The target is the phycobilisome degradation protein NblA from Cyanophyceae.

Target sequence: MMTPQVSAPQLSIEQIVLEIFSTRRITRTDRRRLMSMLLAKDFLSSEEQNSINRMFESLRQGAIRVVD

Starting antibody Fv, with VH and VL each numbered sequentially: VH: EVQLQQSGPELVKPGASVKISCKASGYTSKRFSMHWVKQSHGKSLEWVGYTKIADGKTGYNQKFKSKATLTLDNSSRTAYMELRSLTSEDSAVYYCVRLFYVRGLLLVFYWGQGTTLTVSS VL: DIKMTQSPSSMYASLGERVTITCKASQGIDMFLSWFQQKPGKSPKTLIYRTLLSMDGVPSRFSGSGSGQDYSLTISSLEYEDMGIYYCLQDKNNTLTFGAGTKLELK

Predicted starting complex, target first:
Amino acid sequence: MMTPQVSAPQLSIEQIVLEIFSTRRITRTDRRRLMSMLLAKDFLSSEEQNSINRMFESLRQGAIRVVD
Amino acid sequence: EVQLQQSGPELVKPGASVKISCKASGYTSKRFSMHWVKQSHGKSLEWVGYTKIADGKTGYNQKFKSKATLTLDNSSRTAYMELRSLTSEDSAVYYCVRLFYVRGLLLVFYWGQGTTLTVSS
Amino acid sequence: DIKMTQSPSSMYASLGERVTITCKASQGIDMFLSWFQQKPGKSPKTLIYRTLLSMDGVPSRFSGSGSGQDYSLTISSLEYEDMGIYYCLQDKNNTLTFGAGTKLELK
């Protein structure tokens, strides 16, 4: 049975995306880090998928700037 | 890292059939598709179809429905493409490509090394 | 079907030059666009996913941009090893559609 998650201190996909929304910028390091995390997973949760989709929608709308 | 190993080059006569294999290693996930791509004369790329690893379902480009049969041996993680009634127009390099789908987010394209098919009389 | 118009079909560029290759889709593809490189006699190597996401080991000089129907791959400073053919690929509608390729040659 699953209790609220207590995991190793590493950034989650949601946390990286939240940081990107906070700064309104997506760096080259962010993009490489997101790709590395996605490649390591067999499965994305609905929350993870929604976070990535919101990020791309915001990029499409110009609300997040690509830097580097 | 994902690796895709394809079977070796094939030299065949018109009218024959050939079966090309593509074995995946690295990831154990069942949430990806194996796609096949034809490259004619080192230039034009055409999608042939796919096999979903989870359930073996296939989809085909209509252009290739009468030419290709896609199958999967899930226990060995090997996808197969059989090409039938070969003509010289089937001579090409054929690639398998592993795609990992998550609700319209296409994450990874891993390409096999290619299998050269030569159909000659 | 979604058609991909890639341009130019070929180009010559000098070392250190900024190079831009474009793909235009016949309809909006919502950033479902990838770029890959193919060197002579080699299998394709994927560079960029979903317009912006770089594969590990891809040099930082490679970047993607675009939205809607219009997409670009940029090499900020061309190096000798960048010679080859570049392709775009869209995957929005359960089919894969490729650009015709851009052959990049050193001057």

All structures and binding effects described here come from computation, not from measurement.

The first variant has alanine in place of VL Leu52 and glutamate in place of VL Ser54. The leucine rests on target Leu59 and Val66 and hydrogen-bonds through its backbone to target Arg31, while the serine grazes target Met35. The predicted effect is to leave binding as it is, so the starting design remains the parent sequence, which changes only when a variant improves on it. Alanine keeps only the hydrogen bond, and glutamate forms salt bridges with target Arg28 and Arg31. The charge pairing may offset the lost packing.

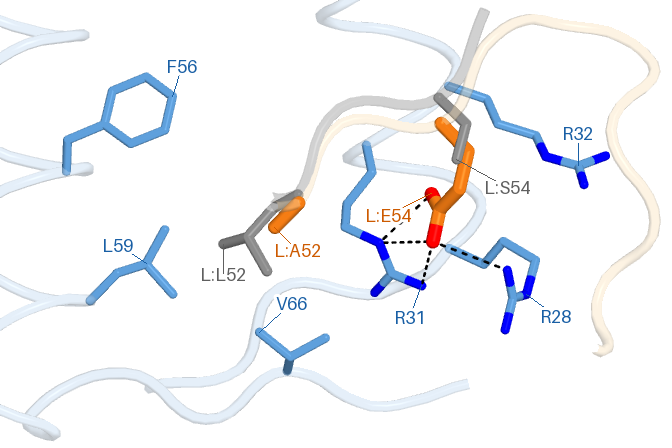
Alanine at VL 52 and glutamate at VL 54 near target Arg28, Arg31, Leu59 and Val66, with old side chains gray, new ones orange and target residues blue. The close-ups each come from a single predicted structure, whose polar contacts are dashed; only those that persist from model to model count as bonds in the text.

Lysine takes the place of VH Val108, which lies against target Leu39. According to the prediction, this variant binds no differently from the parent sequence. Lysine keeps that contact and hydrogen-bonds to the backbone of target Leu39 and Lys41, perhaps just repaying the cost of stripping water from its charge.

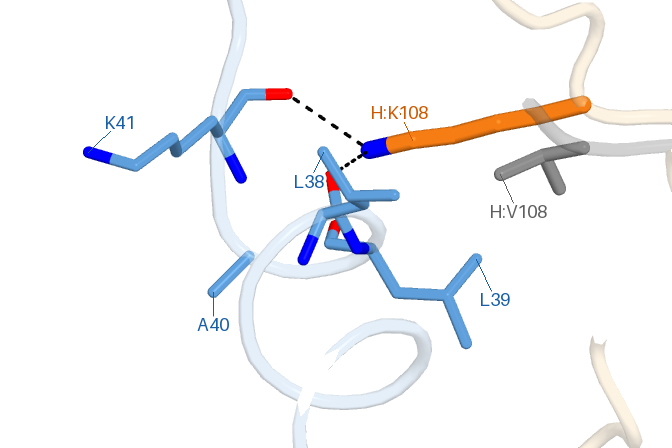
Lysine at VH 108 beside target Leu38 through Lys41.

Lysine in place of VH Thr28, which brushes target Asp42, has a neutral influence on modelled binding. The lysine finds no lasting partner despite the nearby acid, and probably stays in solvent.

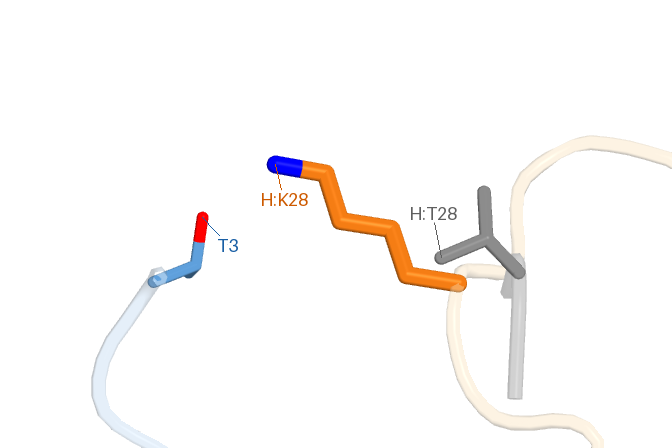
Lysine at VH 28 with target Thr3, the parent overlaid on the new pose.

Isoleucine in place of VH Tyr27, which only skims target Leu39, is computed to be binding-neutral. Isoleucine makes no stable contact, but there seems to be little to lose here in this pose.

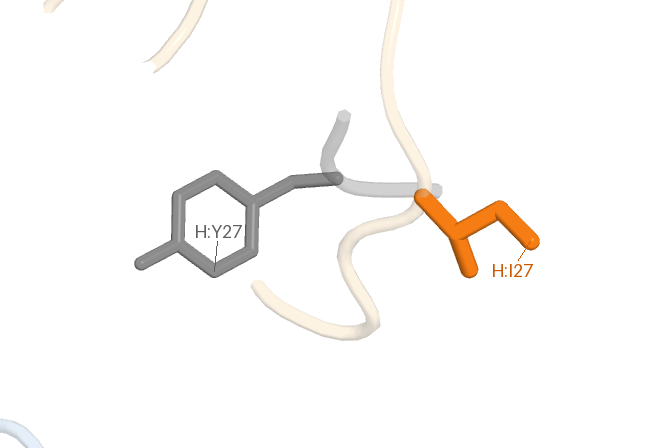
Isoleucine at VH 27, the parent overlaid on the new pose, with no target residue close enough to draw.

Phenylalanine goes in place of VH Arg103, which leans on target Gln49, and leucine in place of VL Asp56, which lightly touches target Arg32 and Ser36. In predicted binding, the variant is unchanged. Phenylalanine meets target Leu44 and Gln49, and leucine meets target Arg32. The pose shifts, and the contacts gained appear to be balanced by others lost.

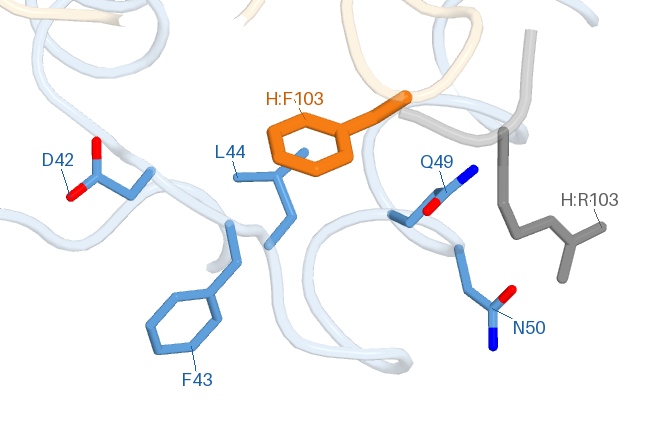
Phenylalanine at VH 103 near target Phe43, Leu44 and Gln49.

Another variant has phenylalanine in place of both VL Tyr49, a framework residue against target Met35, and VL Leu52, which contacts target Arg31, Leu59 and Val66. It is expected to bind about as strongly as the parent sequence. VL Phe49 keeps its partner, and VL Phe52 spreads across target Ile26, Arg31, Phe56, Leu59 and Val66. Losing the backbone bond to target Arg31 and some VH packing may cancel the wider coverage.

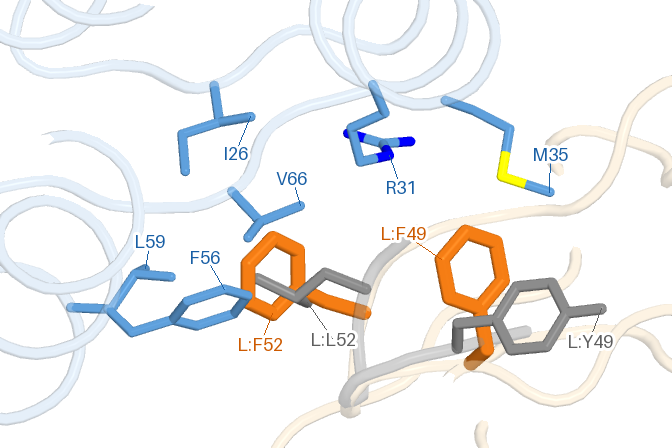
Phenylalanines at VL 49 and 52 among target Ile26, Arg31, Met35, Phe56, Leu59 and Val66.

Phenylalanine in place of VH Ser29, which sits against target Asp42, accompanies tyrosine in place of VL Leu53, which nestles among target Arg31, Met35 and Phe56. What the pair does to predicted binding is weaken it, and the parent sequence stays. No reliable pose emerges, so the new contacts are unknown. Either ring might crowd its site, but neither can be singled out.

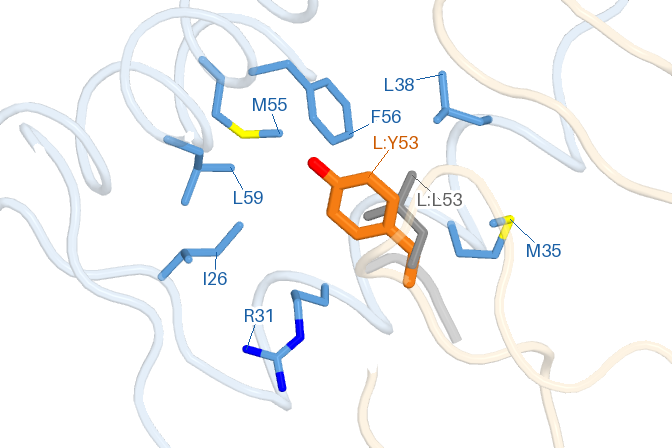
Tyrosine at VL 53, laid onto the parent's pose, near target Arg31, Met35 and Phe56.

Isoleucine goes in place of VL Ser54, which scarcely reaches target Met35. The model has this variant binding no differently from the parent sequence. In a shifted pose, isoleucine merely grazes target Arg28 and Arg31, whose charged ends presumably offer a hydrocarbon little.

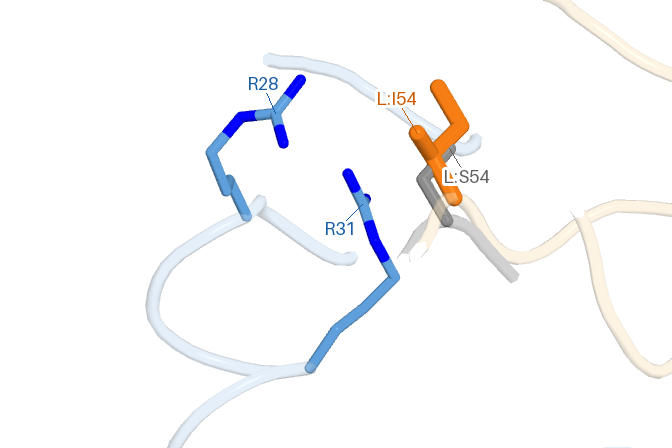
Isoleucine at VL 54 near target Arg28 and Arg31, the parent overlaid on the new pose.

Proline in place of VL Leu52, the partner of target Arg31, Leu59 and Val66, has a neutral influence on computed binding. Its ring keeps the contacts with target Leu59 and Val66, while the pose moves and the bond to Arg31 disappears. New backbone bonds from VH to target Lys41 and Asp42 may compensate.

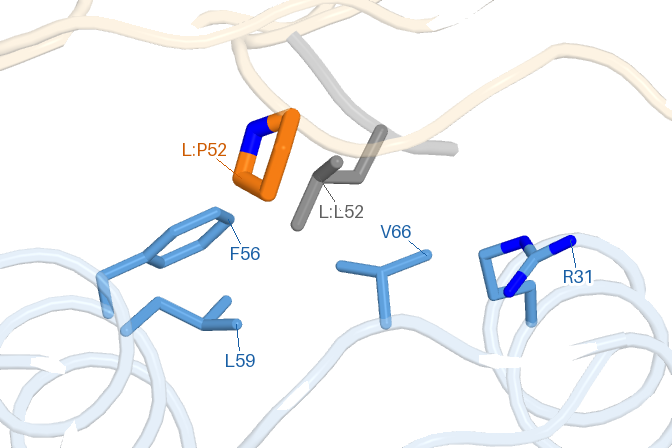
Proline at VL 52 with target Arg31, Phe56, Leu59 and Val66.

Alanine in place of VH Ser29, the neighbor of target Asp42, is binding-neutral in the prediction. Alanine hardly reaches the aspartate, which suggests that the serine's contact is worth little in this pose.

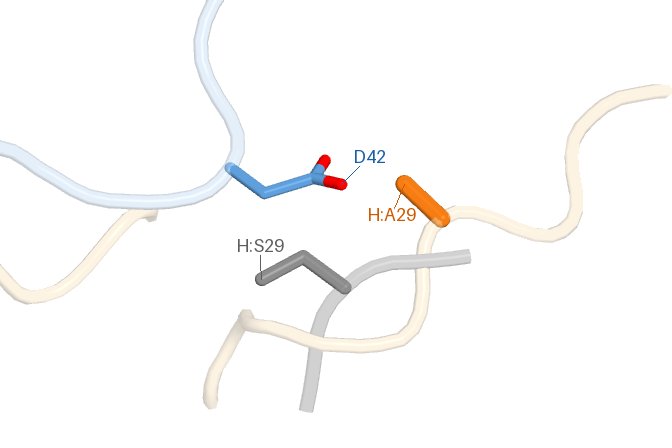
Alanine at VH 29 beside target Asp42.

With histidine in place of VH Val108, which touches target Leu39, modelled binding is unchanged. The binder shifts, histidine settles on target Met35, and VH Phe100 takes over target Leu39. VL Tyr49 meanwhile leaves that methionine, so the result looks like an exchange of partners.

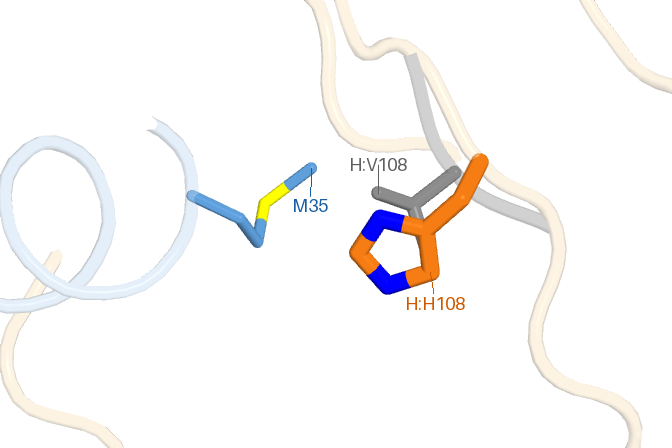
Histidine at VH 108 with target Met35, the parent overlaid on the new pose.

Alanine goes in place of VH Leu107, a CDR-H3 residue with no lasting target contact. The variant is predicted to bind more strongly than the parent sequence, and replaces it. Alanine has no steady contact either, but the pose shifts. VH Ser29 hydrogen-bonds to the backbone of target Lys41, the VH Lys30 backbone bonds to target Asp42, and VH Phe32 meets target Leu39, while some earlier contacts lapse. The smaller side chain may let the loop settle differently. The neutral proline variant gains the same contacts, however, so these alone do not explain the result.

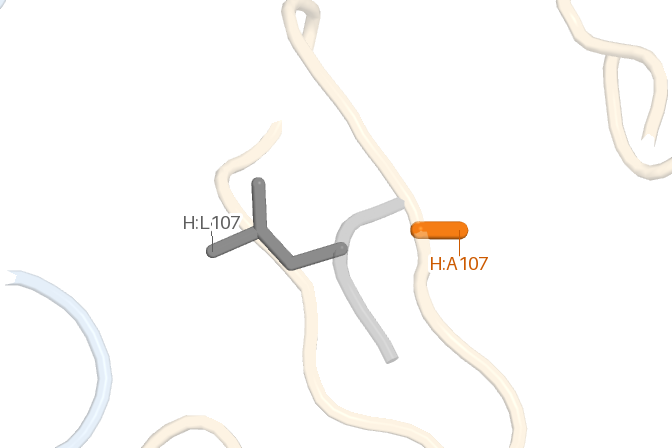
Alanine at VH 107, the parent overlaid on the new pose, with no target residue close enough to draw.

Tyrosine in place of VL Arg50, which lies on target Phe56, leaves predicted binding as it is. Tyrosine contacts the same ring, and a flat guanidinium group and an aromatic face plausibly cover it about equally well.

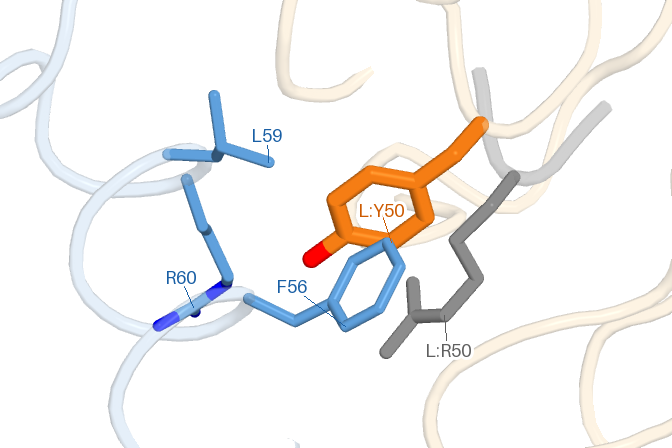
Tyrosine at VL 50 near target Phe56, Leu59 and Arg60.

Methionine goes in place of VH Arg31, which now only skims the target loop from Lys41 to Leu44. According to the prediction, the variant binds better than the parent sequence, and the mutation is carried forward. Methionine fits against target Lys41, Asp42, Phe43 and Leu44. A flexible, uncharged chain probably suits this partly hydrophobic loop because it can lie close without burying a charge.

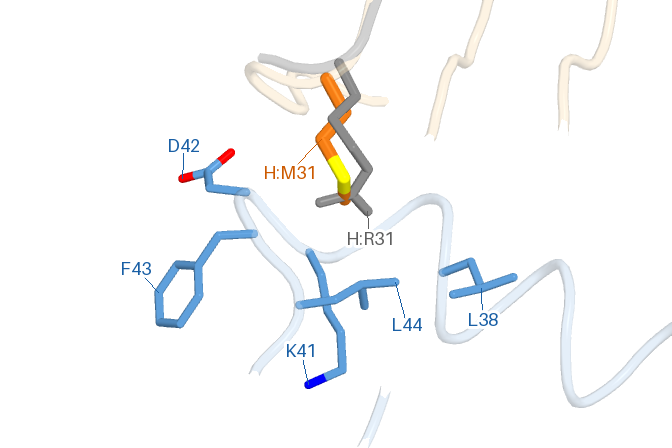
Methionine at VH 31 with target Leu38 and Lys41 through Leu44.

Alanine in place of VH Leu105, which contacts target Gln49, Ile52 and Asn53, comes with tryptophan in place of VL Phe32, which has no regular target partner. Together they favor modelled binding, and both join the parent sequence. Alanine meets target Phe56, and VH Arg103 gains packing and a backbone hydrogen bond with target Gln49. Tryptophan makes no steady contact. Less bulk may help CDR-H3 fit the target helix, or tryptophan may support the loop from within, but their shares cannot be separated.

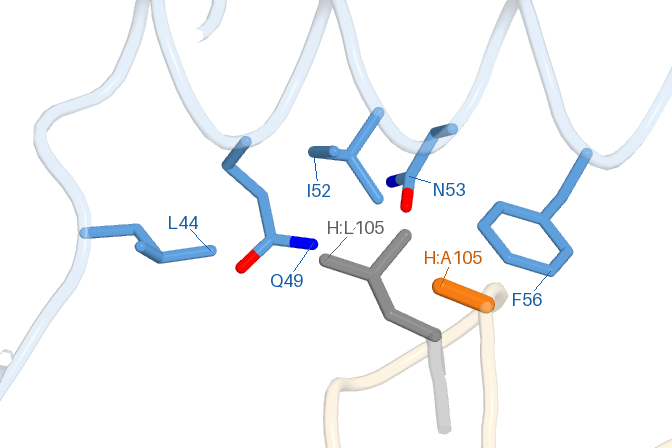
Alanine at VH 105 near target Gln49, Ile52, Asn53 and Phe56.

Tryptophan in place of VH Tyr110, which brushes target Met35 and Leu39, is predicted to be binding-neutral and is not kept. The larger ring only grazes that leucine, so the position is probably too peripheral to profit from bulk.

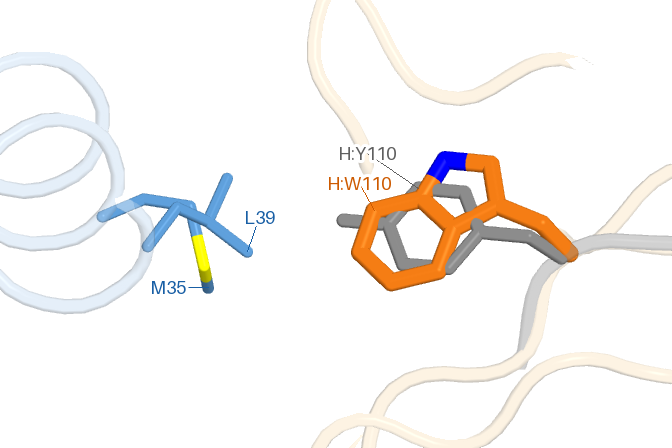
Tryptophan at VH 110 near target Met35 and Leu39.

The best design overall carries VH Met31, Ala105 and Ala107 with VL Trp32. It is predicted to bind far better than the starting design, through a confidently modelled interface.

Its sequence: VH: EVQLQQSGPELVKPGASVKISCKASGYTSKMFSMHWVKQSHGKSLEWVGYTKIADGKTGYNQKFKSKATLTLDNSSRTAYMELRSLTSEDSAVYYCVRLFYVRGALAVFYWGQGTTLTVSS VL: DIKMTQSPSSMYASLGERVTITCKASQGIDMWLSWFQQKPGKSPKTLIYRTLLSMDGVPSRFSGSGSGQDYSLTISSLEYEDMGIYYCLQDKNNTLTFGAGTKLELK

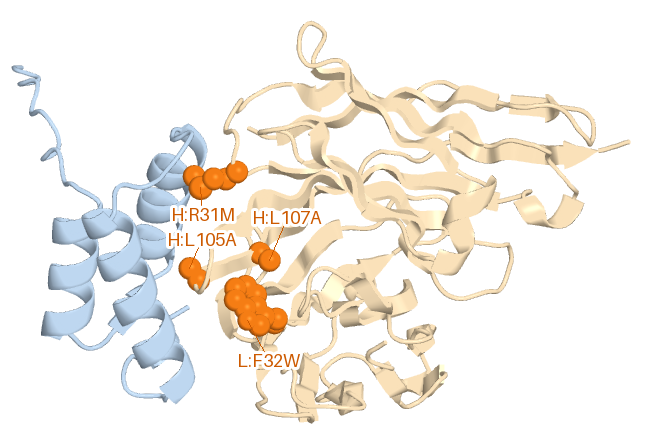
The whole complex, with the target pale blue, the binder pale orange and the side chains changed from the start as orange spheres.

The predictions favor a binder that covers this target's hydrophobic helical surface with aliphatic and aromatic side chains. VH Tyr27, Phe32, Phe100 and Leu106 and VL Tyr49 share the patch formed by target Met35, Leu38 and Leu39. VL Arg50, Leu52 and Leu53, with VH Ala105 and Leu106, cover target Phe56, Leu59 and Val66. Polar groups meet the surrounding arginines: VL Asp30 pairs with target Arg60, VL Asp56 with target Arg32, and VL Ser54 with target Arg28 and Arg31.

At the target loop from Lys41 to Leu44, the models prefer methionine to arginine at VH 31, alongside hydrogen bonds from VH Ser29 and Lys30. They also favor a small side chain at VH 107, and at VH 105 when paired with VL Trp32. The combination to avoid is large rings at both VH 29 and VL 53. Elsewhere, added bulk or charge tends to trade one contact for another without improving predicted binding.